Interviewer: What chemical problem does this site pose for a binder?

Designer: It is mixed. Oily side chains lie close to positively charged ones, with exposed backbone between them. A binder has to cover the oily part without burying charge there, and still offer the basic part something it can accept. The target is a DNA transformation protein from Alphaproteobacteria, and the binder is a 63-residue, three-helix minibinder. Nothing here comes from the bench: the structures and the effects on binding are all a model's predictions.

Interviewer: Here are the two chains, each numbered from its first residue.

Target: MSISDADIAFAKELFAPLGGVTHRKMFGGICLYRDGDIFALVSSEGQIYLKALGNVASTMADDGSSQFHNMPYWSLPDSALDDPEAACDLARISMASLS

Starting binder: NPNLSAFEIAIKVLYENGIDDPKKYSDEELLAAFEKTLKSGGYSEEEVKKLFKRYLEEVRAPQ

In silico complex, binder last:
Amino acid sequence: MSISDADIAFAKELFAPLGGVTHRKMFGGICLYRDGDIFALVSSEGQIYLKALGNVASTMADDGSSQFHNMPYWSLPDSALDDPEAACDLARISMASLS
Amino acid sequence: NPNLSAFEIAIKVLYENGIDDPKKYSDEELLAAFEKTLKSGGYSEEEVKKLFKRYLEEVRAPQ
């Protein structure tokens, strides 16, 4: 299965307010970067995951987010998919958890 | 775990070896990362080289 160009465009548009967002395709999914640092994945099925650690990861898990194969990527809540402000706020919080 | 897609395998290799941006690494460094992660996961040398060649073609291709 492979991510569509529409799914790539959707994810990039959703996070565009962050500024400095780039992507890299690999094996039918993508990695999303902000200023050269990976912050998100989009799987081959189109599921968006945010990289998060510590209390942010725990909160996302408690709120029902799924983990990407035991790696520190947690699914973006469905409520954020049509709310770029909310998606970017959570992305900023999740990126801050990495430092 | 044993049913990981190619994408999932690539992300696992990058994560386990602390690689954010594969463009900052040599082909030899990326191969070593693939060998390290995938051989411990039960992949044969031949399988690792096949997956790595496919991965490298995508990472080095113009985007």
């Amino acid at each position: 299965m492979s991510i569509s160009d529409a799914d790539i465009a959707f994810a990039k548009e959703l996070f565009a307010p962050l500024g400095g967002v780039t992507h890299r395709k690999m094996f039918g999914g993508i990695c999303l970067y902000r200023d050269g640092d990976i912050f998100a994945l989009v799987s081959s099925e189109g599921q968006i995951y945010l990289k998060a650690l510590g209390n942010v990861a725990s909160t996302m898990a408690d709120d029902g987010s799924s983990q990407f194969h035991n790696m520190p990527y947690w699914s973006l809540p469905d409520s954020a998919l049509d709310d770029p402000e909310a998606a970017c706020d959570l992305a900023r919080i999740s990126m801050a958890s990495l430092s | 775990n044993p049913n990981l897609s190619a994408f999932e395998i690539a992300i696992k290799v990058l994560y386990e070896n602390g690689i954010d941006d594969p463009k900052k690494y040599s082909d030899e460094e990326l191969l070593a990362a693939f060998e390290k992660t995938l051989k411990s996961g039960g992949y044969s040398e031949e399988e690792v080289k096949k997956l790595f060649k496919r991965y490298l073609e995508e990472v080095r291709a113009p985007q």

Designer: On the target, M26, I30, L41, F68 and M71 supply much of the oily surface, with F27 beside them. R24, K25 and K51 bring positive charge. The starting binder is the first parent sequence.

Interviewer: The first design carries I11Y, in helix 1, and K23Q, in the loop after it. How does it fare?

Designer: Its predicted affinity is much lower, so the parent sequence stays. I11 sits against the target's L41, F68 and M71, while K23 lies along R24, like charge near like. With both substitutions the model no longer settles on a binding pose. Tyrosine is bulkier and more polar than isoleucine, which may not suit that oily spot, but the pair is not separated.

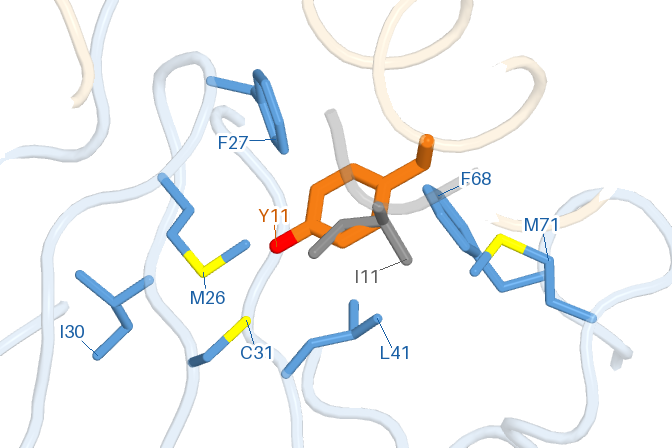
I11Y on the binder, old side chain gray and new one orange, with target residues including L41, F68 and M71 in blue. Throughout, dashed lines are the polar contacts of just the one model drawn; some don't hold up in repeat predictions, and the text doesn't count them.

Interviewer: Next, D20A in the same loop and Y55F in helix 3.

Designer: The predicted effect is positive, and both substitutions carry forward. D20 bonds to the target's Y33 through its backbone, and alanine keeps that bond. What goes is a negative charge close to the target's D37, along with contact to I38. F55 still covers F27 and now reaches M26 too. Relief of the charge clash is a plausible reason, though the two changes arrive together.

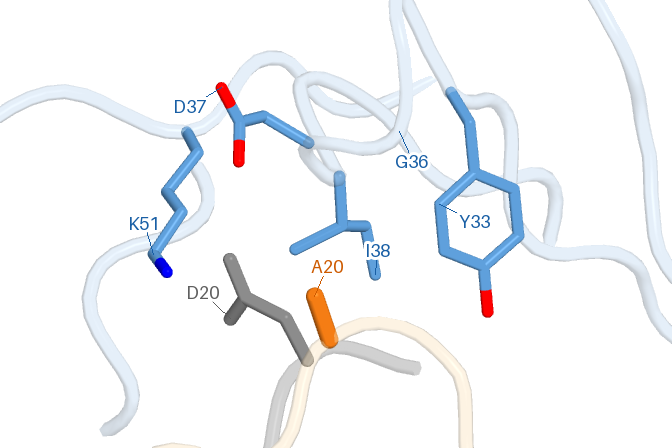
D20A on the binder, near Y33, D37 and I38 of the target.

Interviewer: From that new parent sequence, F7K in helix 1 and V59T in helix 3?

Designer: Predicted affinity drops sharply, and neither is kept. F7 is the most connected residue on the binder, touching M26, G29, I30, L41, V42, S43 and F68. V59 only grazes R24. The variant has no reliable pose. Lysine would bring a positive charge into an oily area, which probably costs a great deal.

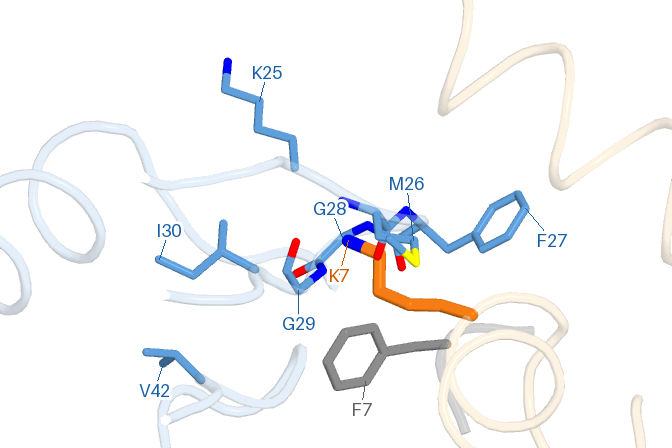
F7K laid onto the earlier design's pose, near M26, I30 and V42 of the target.

Interviewer: And L14K, further along helix 1, with P22I in the loop?

Designer: The predicted effect is strongly negative, so the parent sequence is unchanged. L14 rests on the target's M26 and P22 on R24, and the model cannot place the double variant with confidence. A likely factor is the charge that lysine brings to a contact made by an oily side chain. What P22I contributes is unknown.

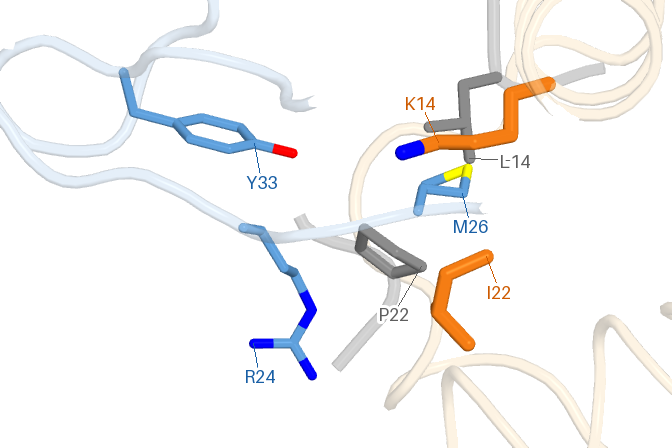
L14K and P22I on the binder, near R24, M26 and Y33 of the target.

Interviewer: Y15F removes only a hydroxyl from helix 1. It comes with D21M in the loop.

Designer: This design is predicted to bind far more weakly, and it is dropped. Y15 covers the target's M71 and P72, and D21 forms a salt bridge with R24. No dependable pose remains. Methionine cannot pair with arginine's charge, so D21M may be the more damaging half, but nothing here isolates it.

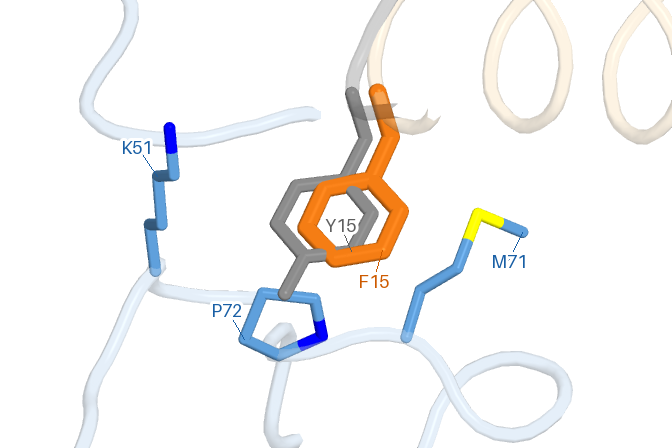
Y15F on the binder, near K51, M71 and P72 of the target.

Interviewer: Three changes in helix 1 now: F7W, K12R and Y15L.

Designer: Predicted affinity is again much lower, and the parent sequence holds. F7 has its broad oily contact, K12 lies on M71, and Y15 covers M71 and P72. The variant's pose is unresolved. Tryptophan is oily and aromatic but larger than phenylalanine, so lack of room is a reasonable guess. The other two cannot be judged from this.

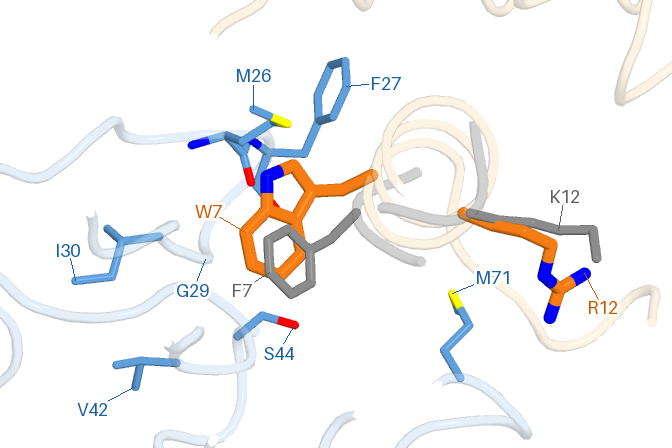
F7W and K12R laid onto the earlier design's pose, near M26, I30, V42 and M71 of the target.

Interviewer: A10P and K12E, both in helix 1, with K23R in the loop?

Designer: The predicted effect is strongly negative, and none is adopted. A10 touches the target's M26 and F27, K12 touches M71, and K23 lies by R24. The model finds no pose it trusts. Proline in the middle of a helix usually disrupts it, which may be enough to disturb the whole face, though K12E also reverses a charge.

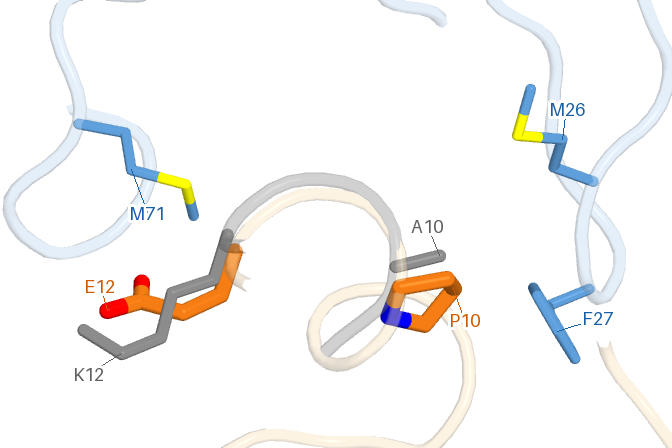
A10P and K12E on the binder, near M26, F27 and M71 of the target.

Interviewer: Then E8T and I11E in helix 1, plus Q63E at the end of the chain.

Designer: Much lower predicted affinity, so the parent sequence remains. E8 hydrogen-bonds to H69 and also lies against F68. I11 covers L41, F68, M71 and Y73. The side chain of Q63 bonds to the backbone of K25. The interface is no longer confidently modelled. A negative charge at position 11, among mostly oily residues, is a probable burden, but three changes are mixed here.

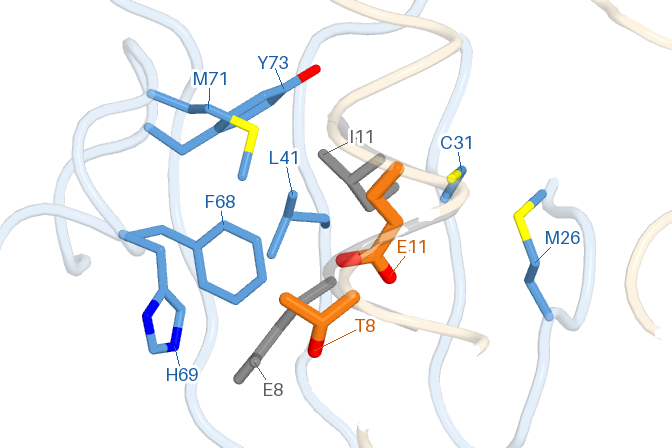
I11E and E8T laid onto the earlier design's pose, near L41, F68, H69 and M71 of the target.

Interviewer: Two in helix 3: R54L and V59N.

Designer: Predicted affinity is lower, by a more moderate margin, and the parent sequence stays. Here the pose survives. L54 still covers the target's F27 as R54 does, and N59 makes only light contact with R24, K25 and M26. E58 loses its packing on F27. That loss may contribute, but the contacts do not fully explain the result.

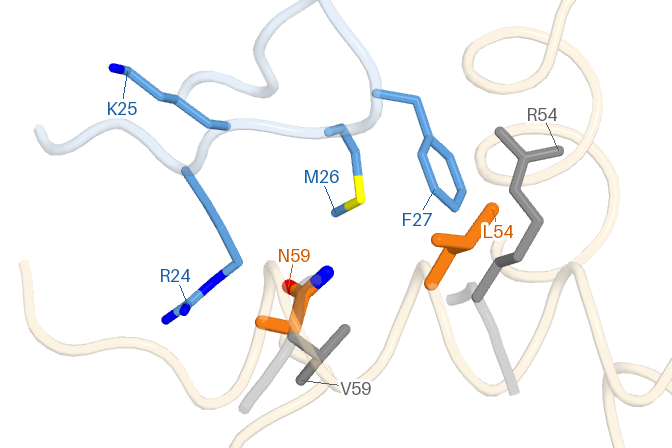
V59N and R54L on the binder, near R24, K25, M26 and F27 of the target.

Interviewer: I11W in helix 1, and D21E, which keeps the loop's negative charge?

Designer: The predicted effect is strongly negative; neither is retained. I11 fits against L41, F68, M71 and Y73, and D21 pairs with R24. The model cannot fix a pose for the variant. Tryptophan is much bulkier than isoleucine and may be too large for the space. Glutamate is longer than aspartate, so it is not cleared either.

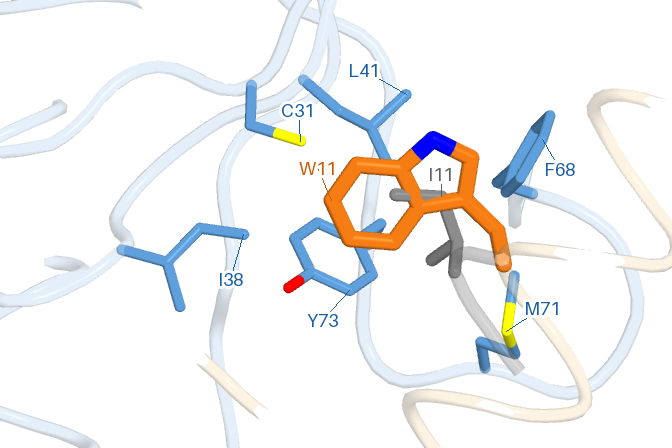
I11W on the binder, near L41, F68, M71 and Y73 of the target.

Interviewer: F7V and Y15I trade two aromatic residues in helix 1 for smaller oily ones.

Designer: Predicted affinity falls a long way, and the parent sequence is kept. F7 spans a stretch from M26 to F68, and Y15 covers M71 and P72. Again there is no trustworthy pose. Valine is oily but small, so it probably cannot fill the area that phenylalanine covers. Y15I remains untested by itself.

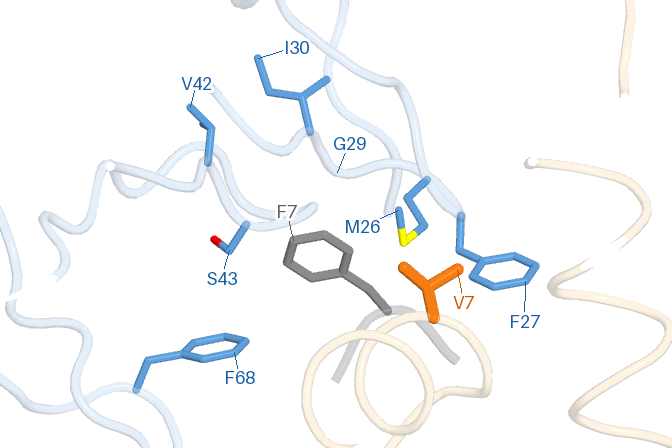
F7V laid onto the earlier design's pose, near M26, I30, V42 and F68 of the target.

Interviewer: I11V and V13A in helix 1, with E58Q in helix 3?

Designer: This one is predicted to bind less well, though the drop is not among the severe ones, and it is not carried forward. V11 keeps L41, F68 and M71 but loses Y73. Position 13 has no steady target contact in either version. Q58 keeps its side-chain bond to the backbone of F27 and adds contact with M26, while A10 gives up M26. Valine's smaller size is a fair suspect.

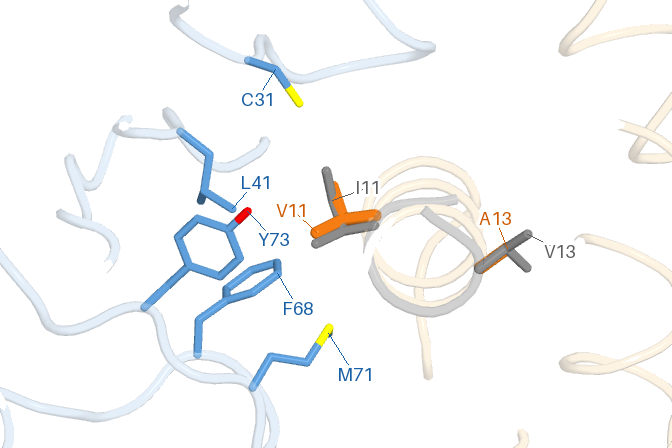
I11V and V13A on the binder, near L41, F68, M71 and Y73 of the target.

Interviewer: A6P, near the start of helix 1, and V59I in helix 3?

Designer: The predicted effect is positive, and both join the parent sequence. P6 still lies on the target's F27, as A6 does. I59 has no steady contact in this model, and A10 loses M26. The contacts therefore do not account for the gain. One possibility is that proline, often tolerated in a helix's first turn, stiffens the binder there.

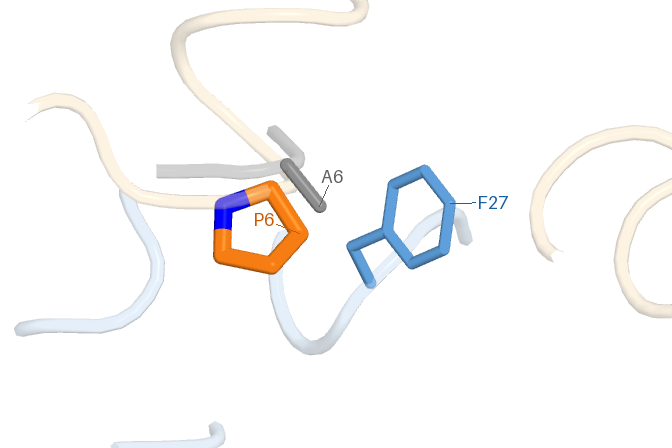
A6P on the binder, near F27 of the target.

Interviewer: On that new parent sequence, L51Q and F55L, both in helix 3.

Designer: Predicted affinity is lower, and neither is taken up. L55 still touches the target's F27, but Q51 loses the slight contact L51 has there, and L14 no longer rests on M26. Leucine lacks the flat aromatic ring of phenylalanine, which may matter beside F27. The pair leaves that open.

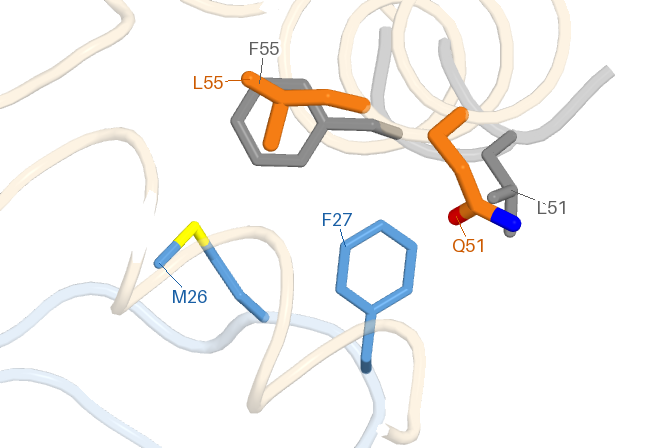
F55L and L51Q on the binder, near M26 and F27 of the target.

Interviewer: Y15R in helix 1 with R54Q in helix 3?

Designer: Much lower predicted affinity; the parent sequence stands. Y15 covers M71 and P72, and R54 covers F27. The model gives no pose worth trusting. Arginine puts a positive charge over M71 and P72, a likely mismatch, but R54Q may share the blame.

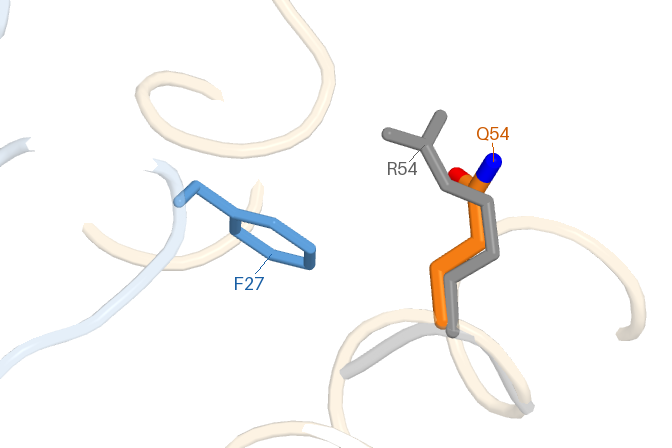
R54Q laid onto the earlier design's pose, near F27 of the target.

Interviewer: F55Y, which restores the starting residue, and E58V, also in helix 3?

Designer: The predicted effect is strongly negative, and both are set aside. Y55 still touches F27. V58 does as well, but it loses M26 and the side-chain bond to F27's backbone. Those changes look too modest for so large a drop, so the contacts leave it largely unexplained.

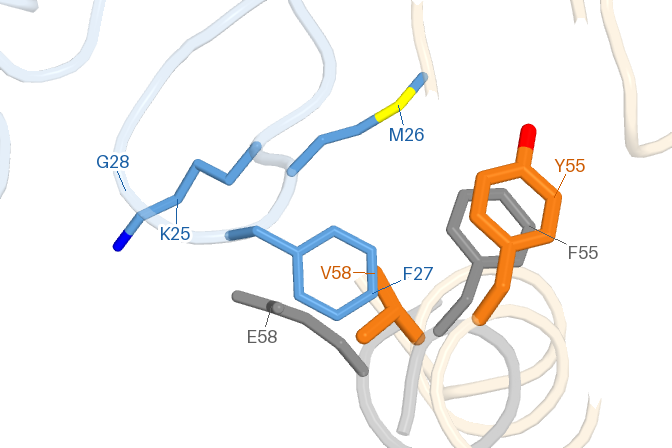
E58V and F55Y on the binder, near K25, M26 and F27 of the target.

Interviewer: Y15L in helix 1, S40A in helix 2 and E58G in helix 3?

Designer: Predicted affinity is higher, and all three are carried forward. L15 keeps both M71 and P72, so an oily side chain without a ring can serve there. Position 40 has no steady target contact before or after. G58 gives up everything E58 does, including the bond to F27's backbone, so that bond seems dispensable in this combination. The source of the gain is not isolated.

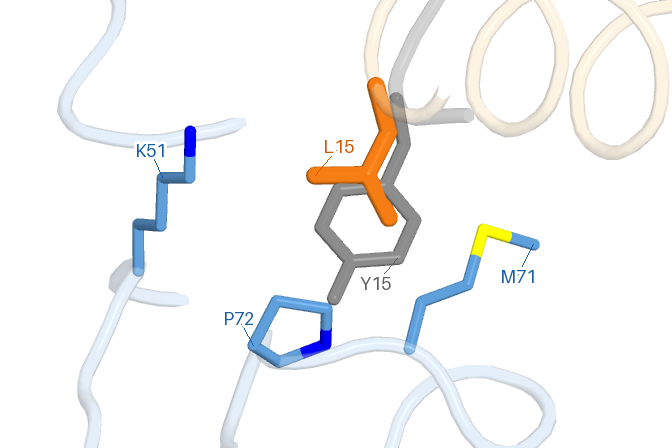
Y15L on the binder, near K51, M71 and P72 of the target.

Interviewer: Which design comes out on top overall?

Designer: That last one. It combines A6P, Y15L, D20A, S40A, Y55F, E58G and V59I. Its predicted affinity is far higher than the starting binder's, and its pose is modelled with confidence.

Best design: NPNLSPFEIAIKVLLENGIADPKKYSDEELLAAFEKTLKAGGYSEEEVKKLFKRFLEGIRAPQ

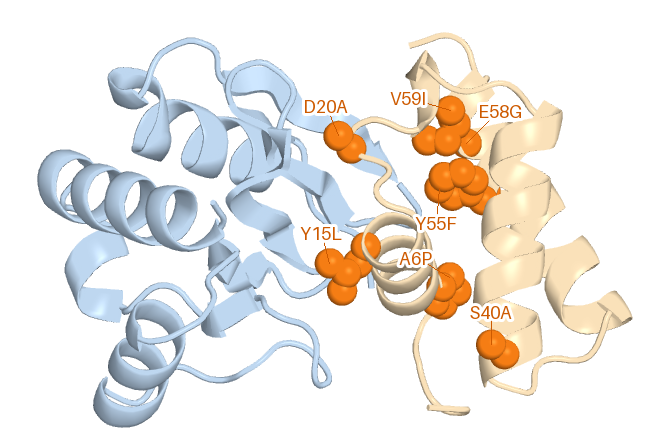
The whole complex, target pale blue and binder pale orange, with the side chains that differ from the start as orange spheres.

Interviewer: So what does this target want from a binder?

Designer: The predictions favor an oily face on helix 1. Position 7 wants phenylalanine: lysine, tryptophan and valine all come with steep predicted losses, always alongside other changes. Position 11 favors isoleucine. Valine goes with a plain loss, and tyrosine, tryptophan and glutamate with large ones, so size and oiliness both seem to count. Leucine suits position 14, over M26, and position 15, over M71 and P72.

Around that face, E8 offers H69 a hydrogen bond and D21 offers R24 a salt bridge. Designs that change either do badly, though never through that change alone. At position 20 the backbone bond to Y33 is enough, and an acid near D37 is best avoided. On helix 3, phenylalanine at 55 looks best against F27, and R54 is better left alone, both with the doubt that paired changes bring.

What to avoid is charge set against the oily patch, and proline in the middle of helix 1, although it is accepted at position 6. A lost contact is not always a predicted loss, as G58 shows. Whether any of these designs really binds remains unknown.